Student: What is the starting design, and how does it sit on its target?

Tutor: It is a 69-residue helical minibinder against a NUDIX hydrolase from Cyanophyceae. Every structure and binding outcome here is a prediction, and none is a measurement.

Target sequence: MQIHIRHRATVIVETDAGILIVEESNRFYNLPGGGVHQGESHEAAAIRELKEETNLDAVSVQFLFDYCGNIHSVEDRPRHTQHAVFFIEAIGTPQPNDGILQIRFYRPGDDVIMGRSAGQIIEKYLALKLANYSS

Starting binder sequence: SEALREISRIAQGMSDEELEKFKRETEAEIKKYEAMGGGAAAIVAFLKNVLFLINVEIVLKKLDEREAQ

Here is the predicted structure of the unmutated complex.
Amino acid sequence: MQIHIRHRATVIVETDAGILIVEESNRFYNLPGGGVHQGESHEAAAIRELKEETNLDAVSVQFLFDYCGNIHSVEDRPRHTQHAVFFIEAIGTPQPNDGILQIRFYRPGDDVIMGRSAGQIIEKYLALKLANYSS
Amino acid sequence: SEALREISRIAQGMSDEELEKFKRETEAEIKKYEAMGGGAAAIVAFLKNVLFLINVEIVLKKLDEREAQ
């Protein structure tokens, strides 16, 4: 029996103000991103979702790591989201779009309710940054 | 690129010893192709990305070990 995997491209954009995060519903924040369409690469999905959700245009894209979310049952079927995490350098003025309620820039210690996967991904990214392996 | 994501998945399955060996081998290949000059620039760039992903995995494995204790 095979676990059903949902493939998500997840985006880190960091500025001097912090890591770009988006509120999709009810005060929970997440990293920009979304499902990978049939026939679409994970990298293309990252670029597309960033544009759709924030109006930002990618100027460079770097794959960082895969992150596997929690496995949980829905309708008697185990499933989880597999994130391909990309660092993106972007241009433009971020604007909430496509169902995004707010855009913020996150710094460690900010009082923000973060989705569990987003929080774990940010922690891993910050560890890489501390070790000087992020771009 | 899908090649780099596949390499990342392979590195995730490696022991600490295997990962350090992979790092050393990748560093040696970079040095080899750098000595060939400009005709090998694309190969060197790819190998440097591979080395980046190896180092990412080393860092993340250490982070996971600390959090498990």

The binder's first and third helices make the interface. On helix 1, R5 lies against target H42, F63 and A84 and forms a salt bridge with D66, while S8 touches target F63. On helix 3, F52 and L53 cover the target strand at Q62, F63 and L64. Binder V56, V59, L60 and L63 follow a largely hydrophobic surface made of target F65, K124, A127, L128 and A131. Binder D64 pairs with target K124, and binder E67 sits near the like-charged target E123.

Student: With that as the working design, what does F52L+L63F do?

Tutor: This mutant is expected to be a weaker binder. Binder F52 originally rests on target Q62 and L64, and binder L63 on target K124. With one ring removed and another added, the prediction finds no reliable placement, and the two effects cannot be separated.

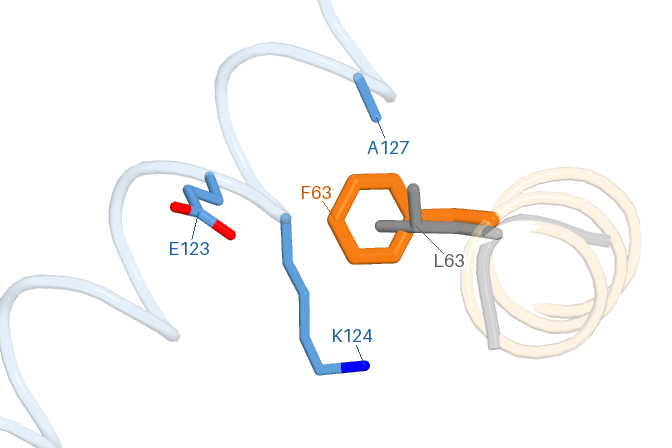
L63F beside target E123, K124 and A127, with the old side chain gray, the new one orange and target residues blue. Each close-up shows one of several predicted models, with close polar atoms joined by dashes; the description keeps to bonds found in a majority of the models.

Student: How about E2T+R9H+V59I?

Tutor: Weaker binding is predicted here too. Binder E2 and R9 only graze target H42 and D66, whereas V59 nestles against target A127, L128 and A131. The mutant's position is uncertain, so I cannot say whether the lost charges or the extra methyl group matter.

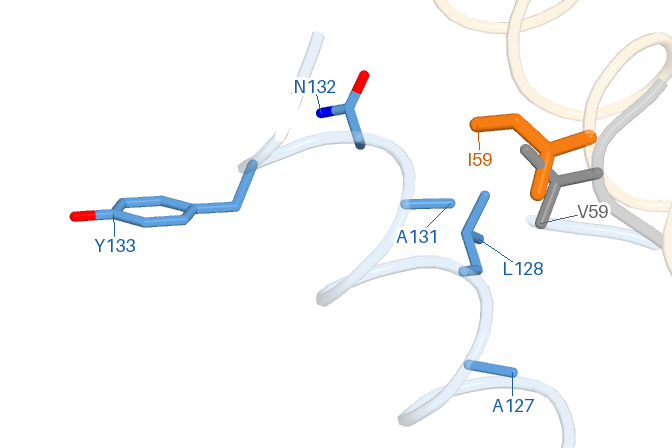
V59I with target A127, L128, A131, N132 and Y133.

Student: And E2D+N55Y+V59M?

Tutor: That is expected to be a much weaker binder. Binder E2 is peripheral and N55 has no lasting target contact, but methionine replaces the compact V59 beside target A127, L128 and A131. Added bulk at 55 and 59 might crowd the interface, though no dependable complex emerges to confirm it.

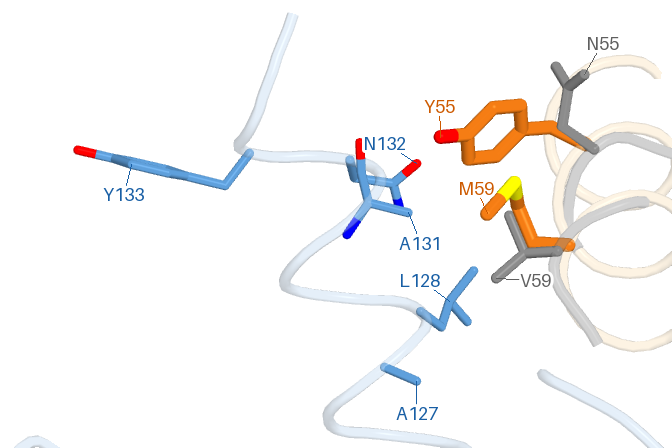
V59M and N55Y near target A127, L128, A131, N132 and Y133.

Student: What happens with L4M+F52L+E67L?

Tutor: Predicted binding is much weaker, with no settled arrangement. Binder L4 only brushes target F63. E67L removes a possible repulsion from target E123, but any benefit is hidden in a mutant that also takes the F52 ring away from target Q62 and L64.

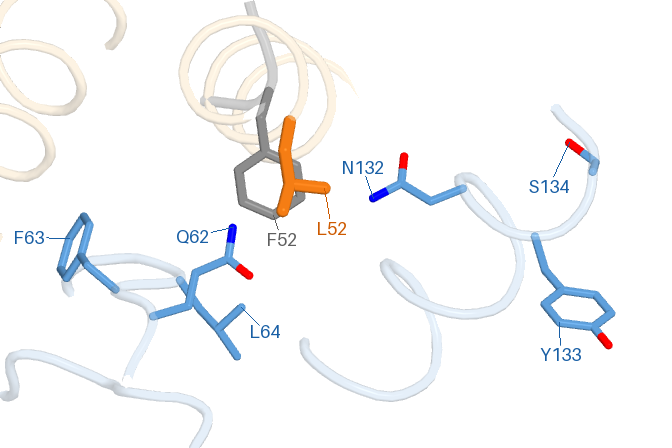
F52L beside target Q62, F63, L64, N132, Y133 and S134.

Student: What about F52L alone?

Tutor: By itself, it is expected to make a much weaker binder, which has no clear placement. With helix 3 otherwise unchanged, leucine may cover too little of target Q62 and L64. The milder setback of F52L+L63F hints that L63F partly compensates.

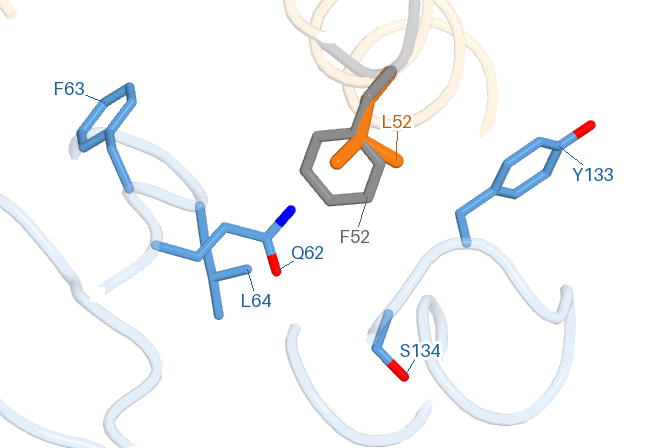
F52L, overlaid on the earlier design's pose, with target Q62, F63, L64, Y133 and S134.

Student: And S8I, over on helix 1?

Tutor: A much weaker binder is the prediction, and the docking becomes uncertain. Binder S8 lies directly against target F63. A hydrophobic residue might seem a natural partner for that ring, but I infer that there is too little room for a branched isoleucine.

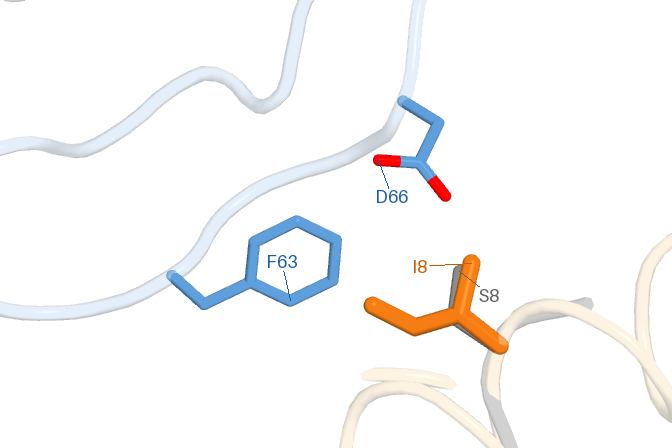
S8I, overlaid on the earlier design's pose, near target F63 and D66.

Student: How does L4H+N55D+L63I fare?

Tutor: It is expected to bind much more weakly. Of the three original binder residues, only L63 makes a firm contact, with target K124. Isoleucine branches closer to the backbone and may fit differently, while the other mutations add polarity or charge. Without a trustworthy complex, the cause stays open.

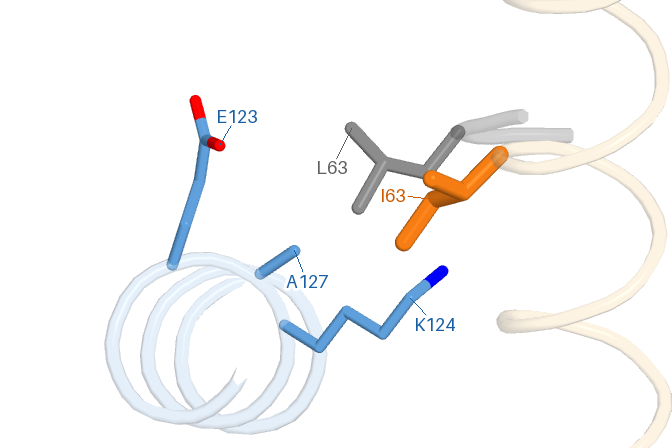
L63I with target E123, K124 and A127.

Student: What of N49S+N55A+V56I?

Tutor: Again the expectation is a much weaker binder. Neither binder asparagine holds a consistent target contact, while V56 sits on target F65 and L128. The mutant has no well-defined position, and these modest changes offer no clear explanation.

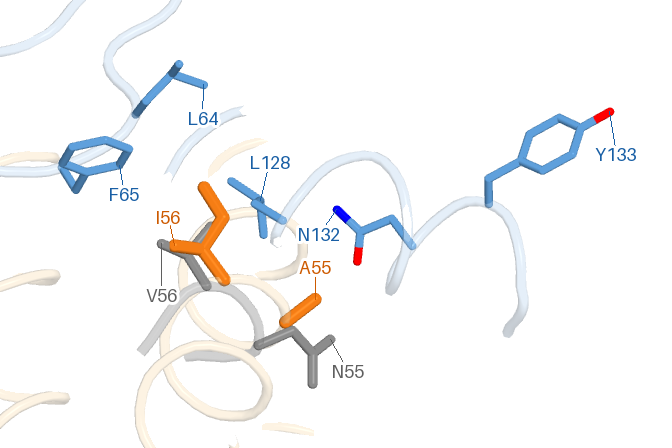
V56I and N55A near target L64, F65, L128, N132 and Y133.

Student: What does S1N+L60I+L63H give?

Tutor: Much weaker predicted binding, with no convincing fit. Binder S1 hardly reaches target E43, but L60 sits among target F65, K124 and L128, and binder L63 also leans on K124. Reshaping one leucine and making the other polar may spoil this hydrophobic cluster.

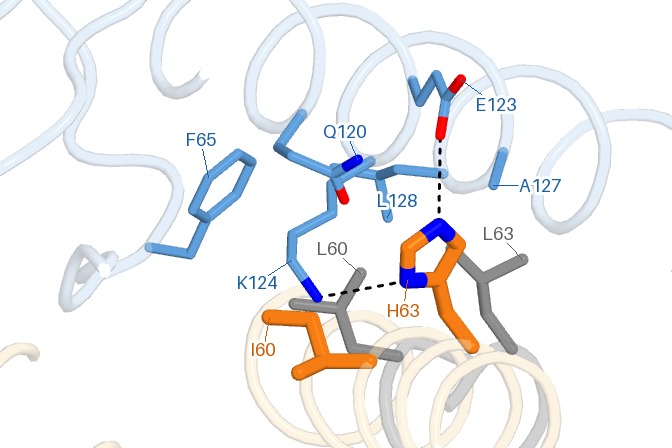
L60I and L63H with target F65, Q120, E123, K124, A127 and L128.

Student: And F52H+L53Q+D64E?

Tutor: This one is also expected to be a much weaker binder, and it cannot be placed reliably. Binder F52 and L53 cover target Q62, F63 and L64, and polar replacements probably suit that greasy strand poorly. D64E keeps the charge that pairs with target K124 but changes its reach.

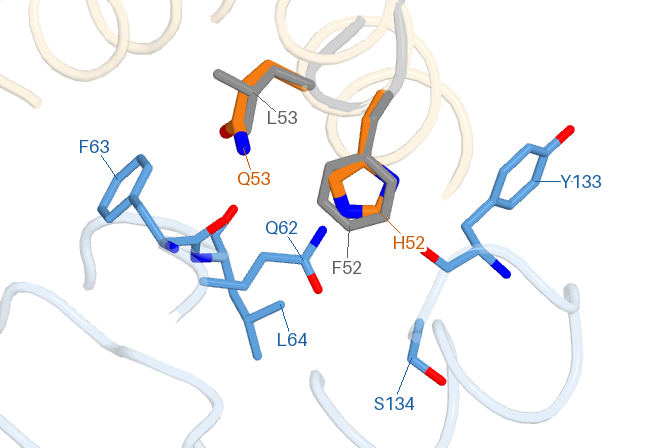
F52H and L53Q, overlaid on the earlier design's pose, with target Q62, F63, L64, Y133 and S134.

Student: What happens with E2D+L63F?

Tutor: It is expected to be a stronger binder and becomes the working design. Where binder L63 touches only target K124, the new F63 spreads across E123, K124 and A127. A flat ring can rest on the hydrocarbon portions of charged side chains. Binder D2 has no stable contact, so the ring is the likelier cause, although the mutations come together.

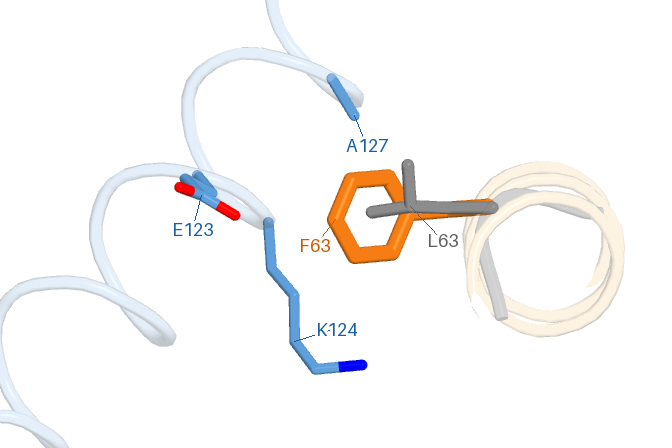
L63F against target E123, K124 and A127.

Student: On that background, what about F52L+V56I+V59I?

Tutor: The prediction is a stronger binder, so all three carry forward. Binder L52 keeps target Q62 and trades L64 for Y133 and S134. I56 reaches target L64 and Y133 as well as the L128 that valine touches. I59 keeps target L128 and A131 and trades A127 for Y133. Binder R5 also picks up target A84.

Each of these mutations appears earlier in a mutant predicted to be weaker. Together they seem to form a shared surface for target Y133, with I56 taking over L64, so their value apparently depends on their neighbours.

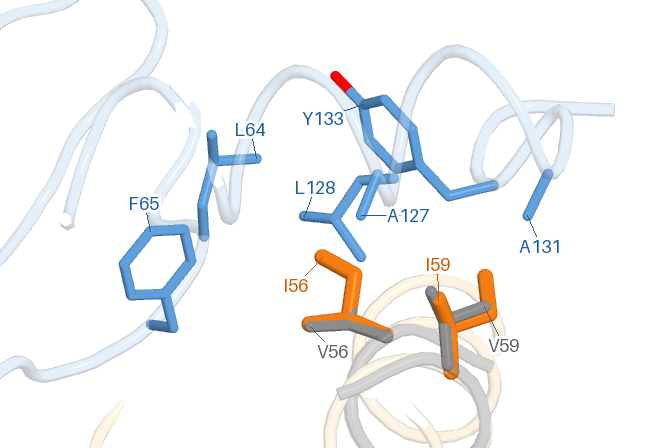
V59I and V56I with target L64, F65, A127, L128, A131 and Y133.

Student: How does L53I+I59F compare?

Tutor: It is expected to be a much weaker binder. Binder I53 still meets target F63. F59 keeps target L128 and A131 and adds A127, but loses Y133. Binder I56 also loses Y133 and L60 loses L128, suggesting that the ring disrupts the surrounding packing. New contacts from binder D2 to target S41 and H42 do not make up for it.

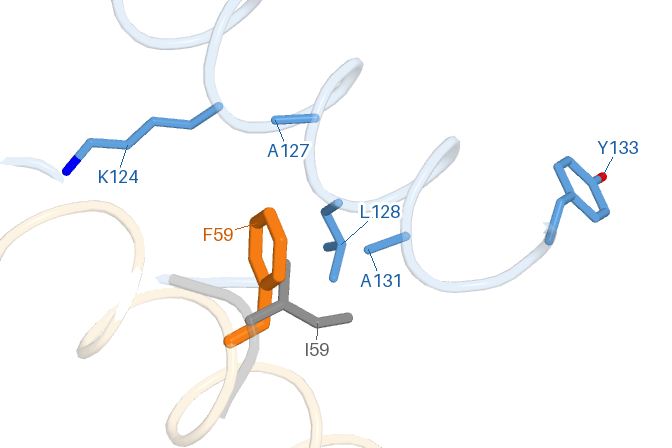
I59F with target K124, A127, L128, A131 and Y133.

Student: And L4G?

Tutor: Stronger binding is expected, making this the working design. Leucine and glycine alike only skim target F63. The difference appears at binder D2, which now lies against target S41 and hydrogen bonds to H42, including its backbone. Glycine's flexibility may let the start of the chain settle there.

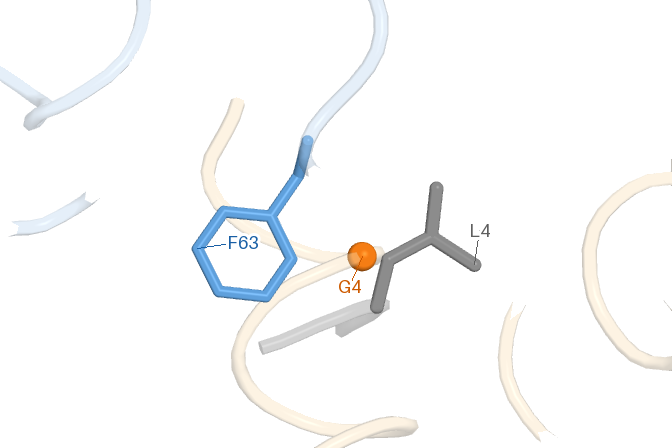
L4G near target F63.

Student: What does D2P+R5V+R9I do?

Tutor: Predicted binding becomes much weaker, and the placement is lost. Proline cannot reproduce binder D2's hydrogen bonds to target H42 and the E43 backbone. Valine lacks both R5's charge for target D66 and its reach to H42, F63 and A84. Binder R9 only grazes D66, so the first two losses probably matter more.

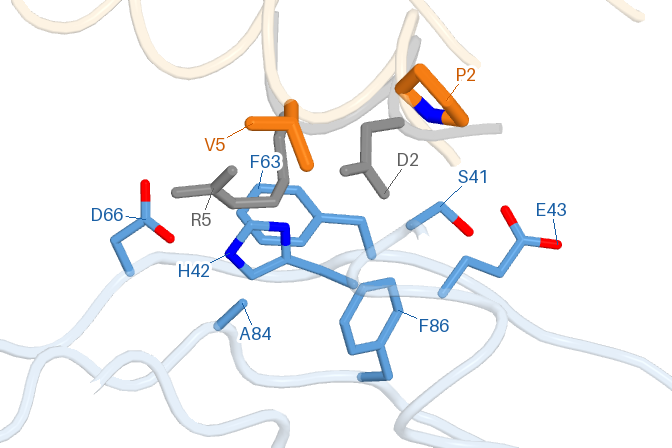
R5V and D2P, overlaid on the earlier design's pose, with target S41, H42, E43, F63, D66, A84 and F86.

Student: What about G13A+E57Q+K61R?

Tutor: That mutant is expected to be a stronger binder, and it takes over as the working design. None of these binder positions holds a target contact before or after, so contacts do not explain the gain. Alanine favors helices more than glycine does and might steady helix 1, but that is conjecture.

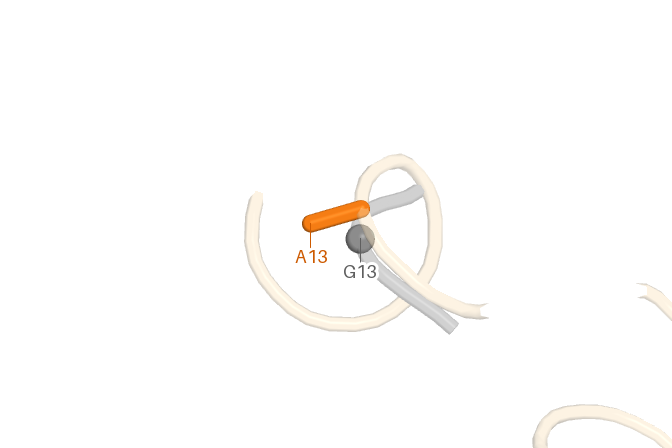
G13A, with no target residue close enough to be drawn.

Student: And S8Q+L60F?

Tutor: A much weaker binder is expected, with no dependable docking. Both mutations enlarge residues already touching the target: binder S8 against F63, and L60 against F65, K124 and L128. Crowding would agree with the S8I result, though either mutation could be responsible.

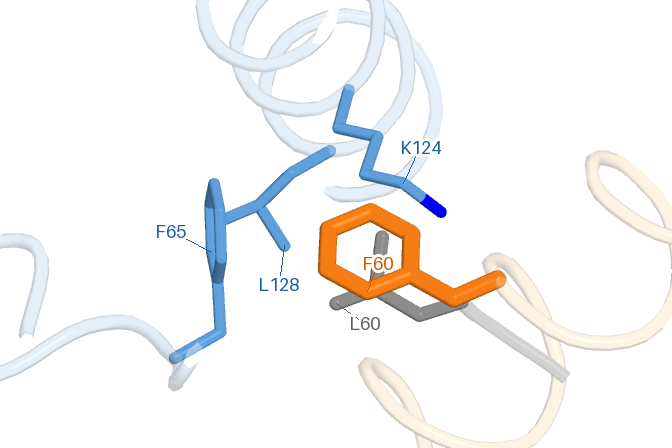
L60F with target F65, K124 and L128.

Student: How does S1L+R5E+F63M turn out?

Tutor: It is predicted to bind much more weakly, and its position is unresolved. Binder S1 is marginal, but R5E puts a negative charge where arginine pairs with target D66. F63M also removes the binder's ring from target E123, K124 and A127. Both changes plausibly hurt.

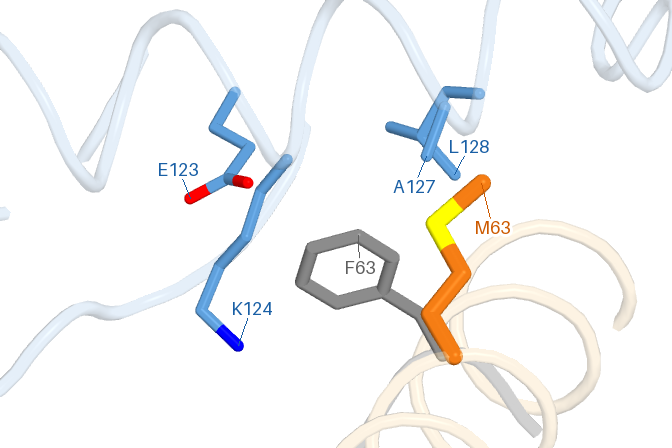
F63M, overlaid on the earlier design's pose, with target E123, K124, A127 and L128.

Student: Which design is best overall?

Tutor: The working design, carrying E2D+L4G+G13A+F52L+V56I+E57Q+V59I+K61R+L63F. It is expected to be a much stronger binder than the starting design, and its interface is predicted with confidence.

Final binder sequence: SDAGREISRIAQAMSDEELEKFKRETEAEIKKYEAMGGGAAAIVAFLKNVLLLINIQIILRKFDEREAQ

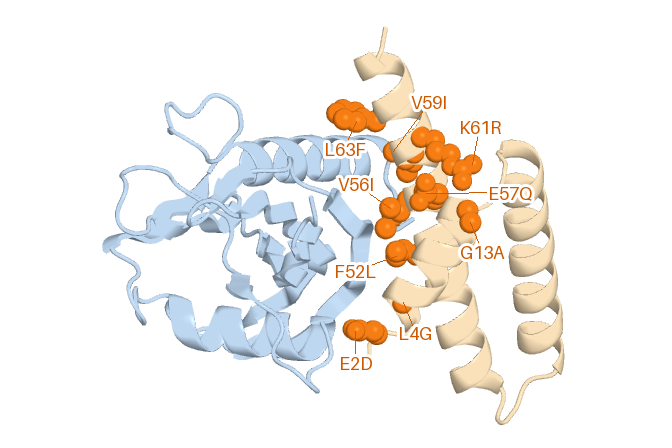
The final complex, with the target pale blue, the binder pale orange and side chains that differ from the start as orange spheres.

Student: So what does this target want from a binder?

Tutor: The predictions favor a closely fitted hydrophobic face on helix 3. Binder L52, I56 and I59 work as a set around target Y133, L53 covers target F63, and L60 meets target F65, K124 and L128. An aromatic ring at binder 63 suits target E123, K124 and A127.

Polar contacts frame that face: binder D2 hydrogen bonds at target H42 and E43, apparently helped by glycine at 4, and N49 hydrogen bonds to target Q62. Binder R5 pairs with target D66, and binder D64 with target K124. Binder position 8 seems best kept small.

The predictions argue against shrinking binder 52 on its own or enlarging 8. With less certainty, because the mutations come in groups, they also disfavor rings at 59 or 60, polar residues along the hydrophobic face, and losing the positive charge at 5.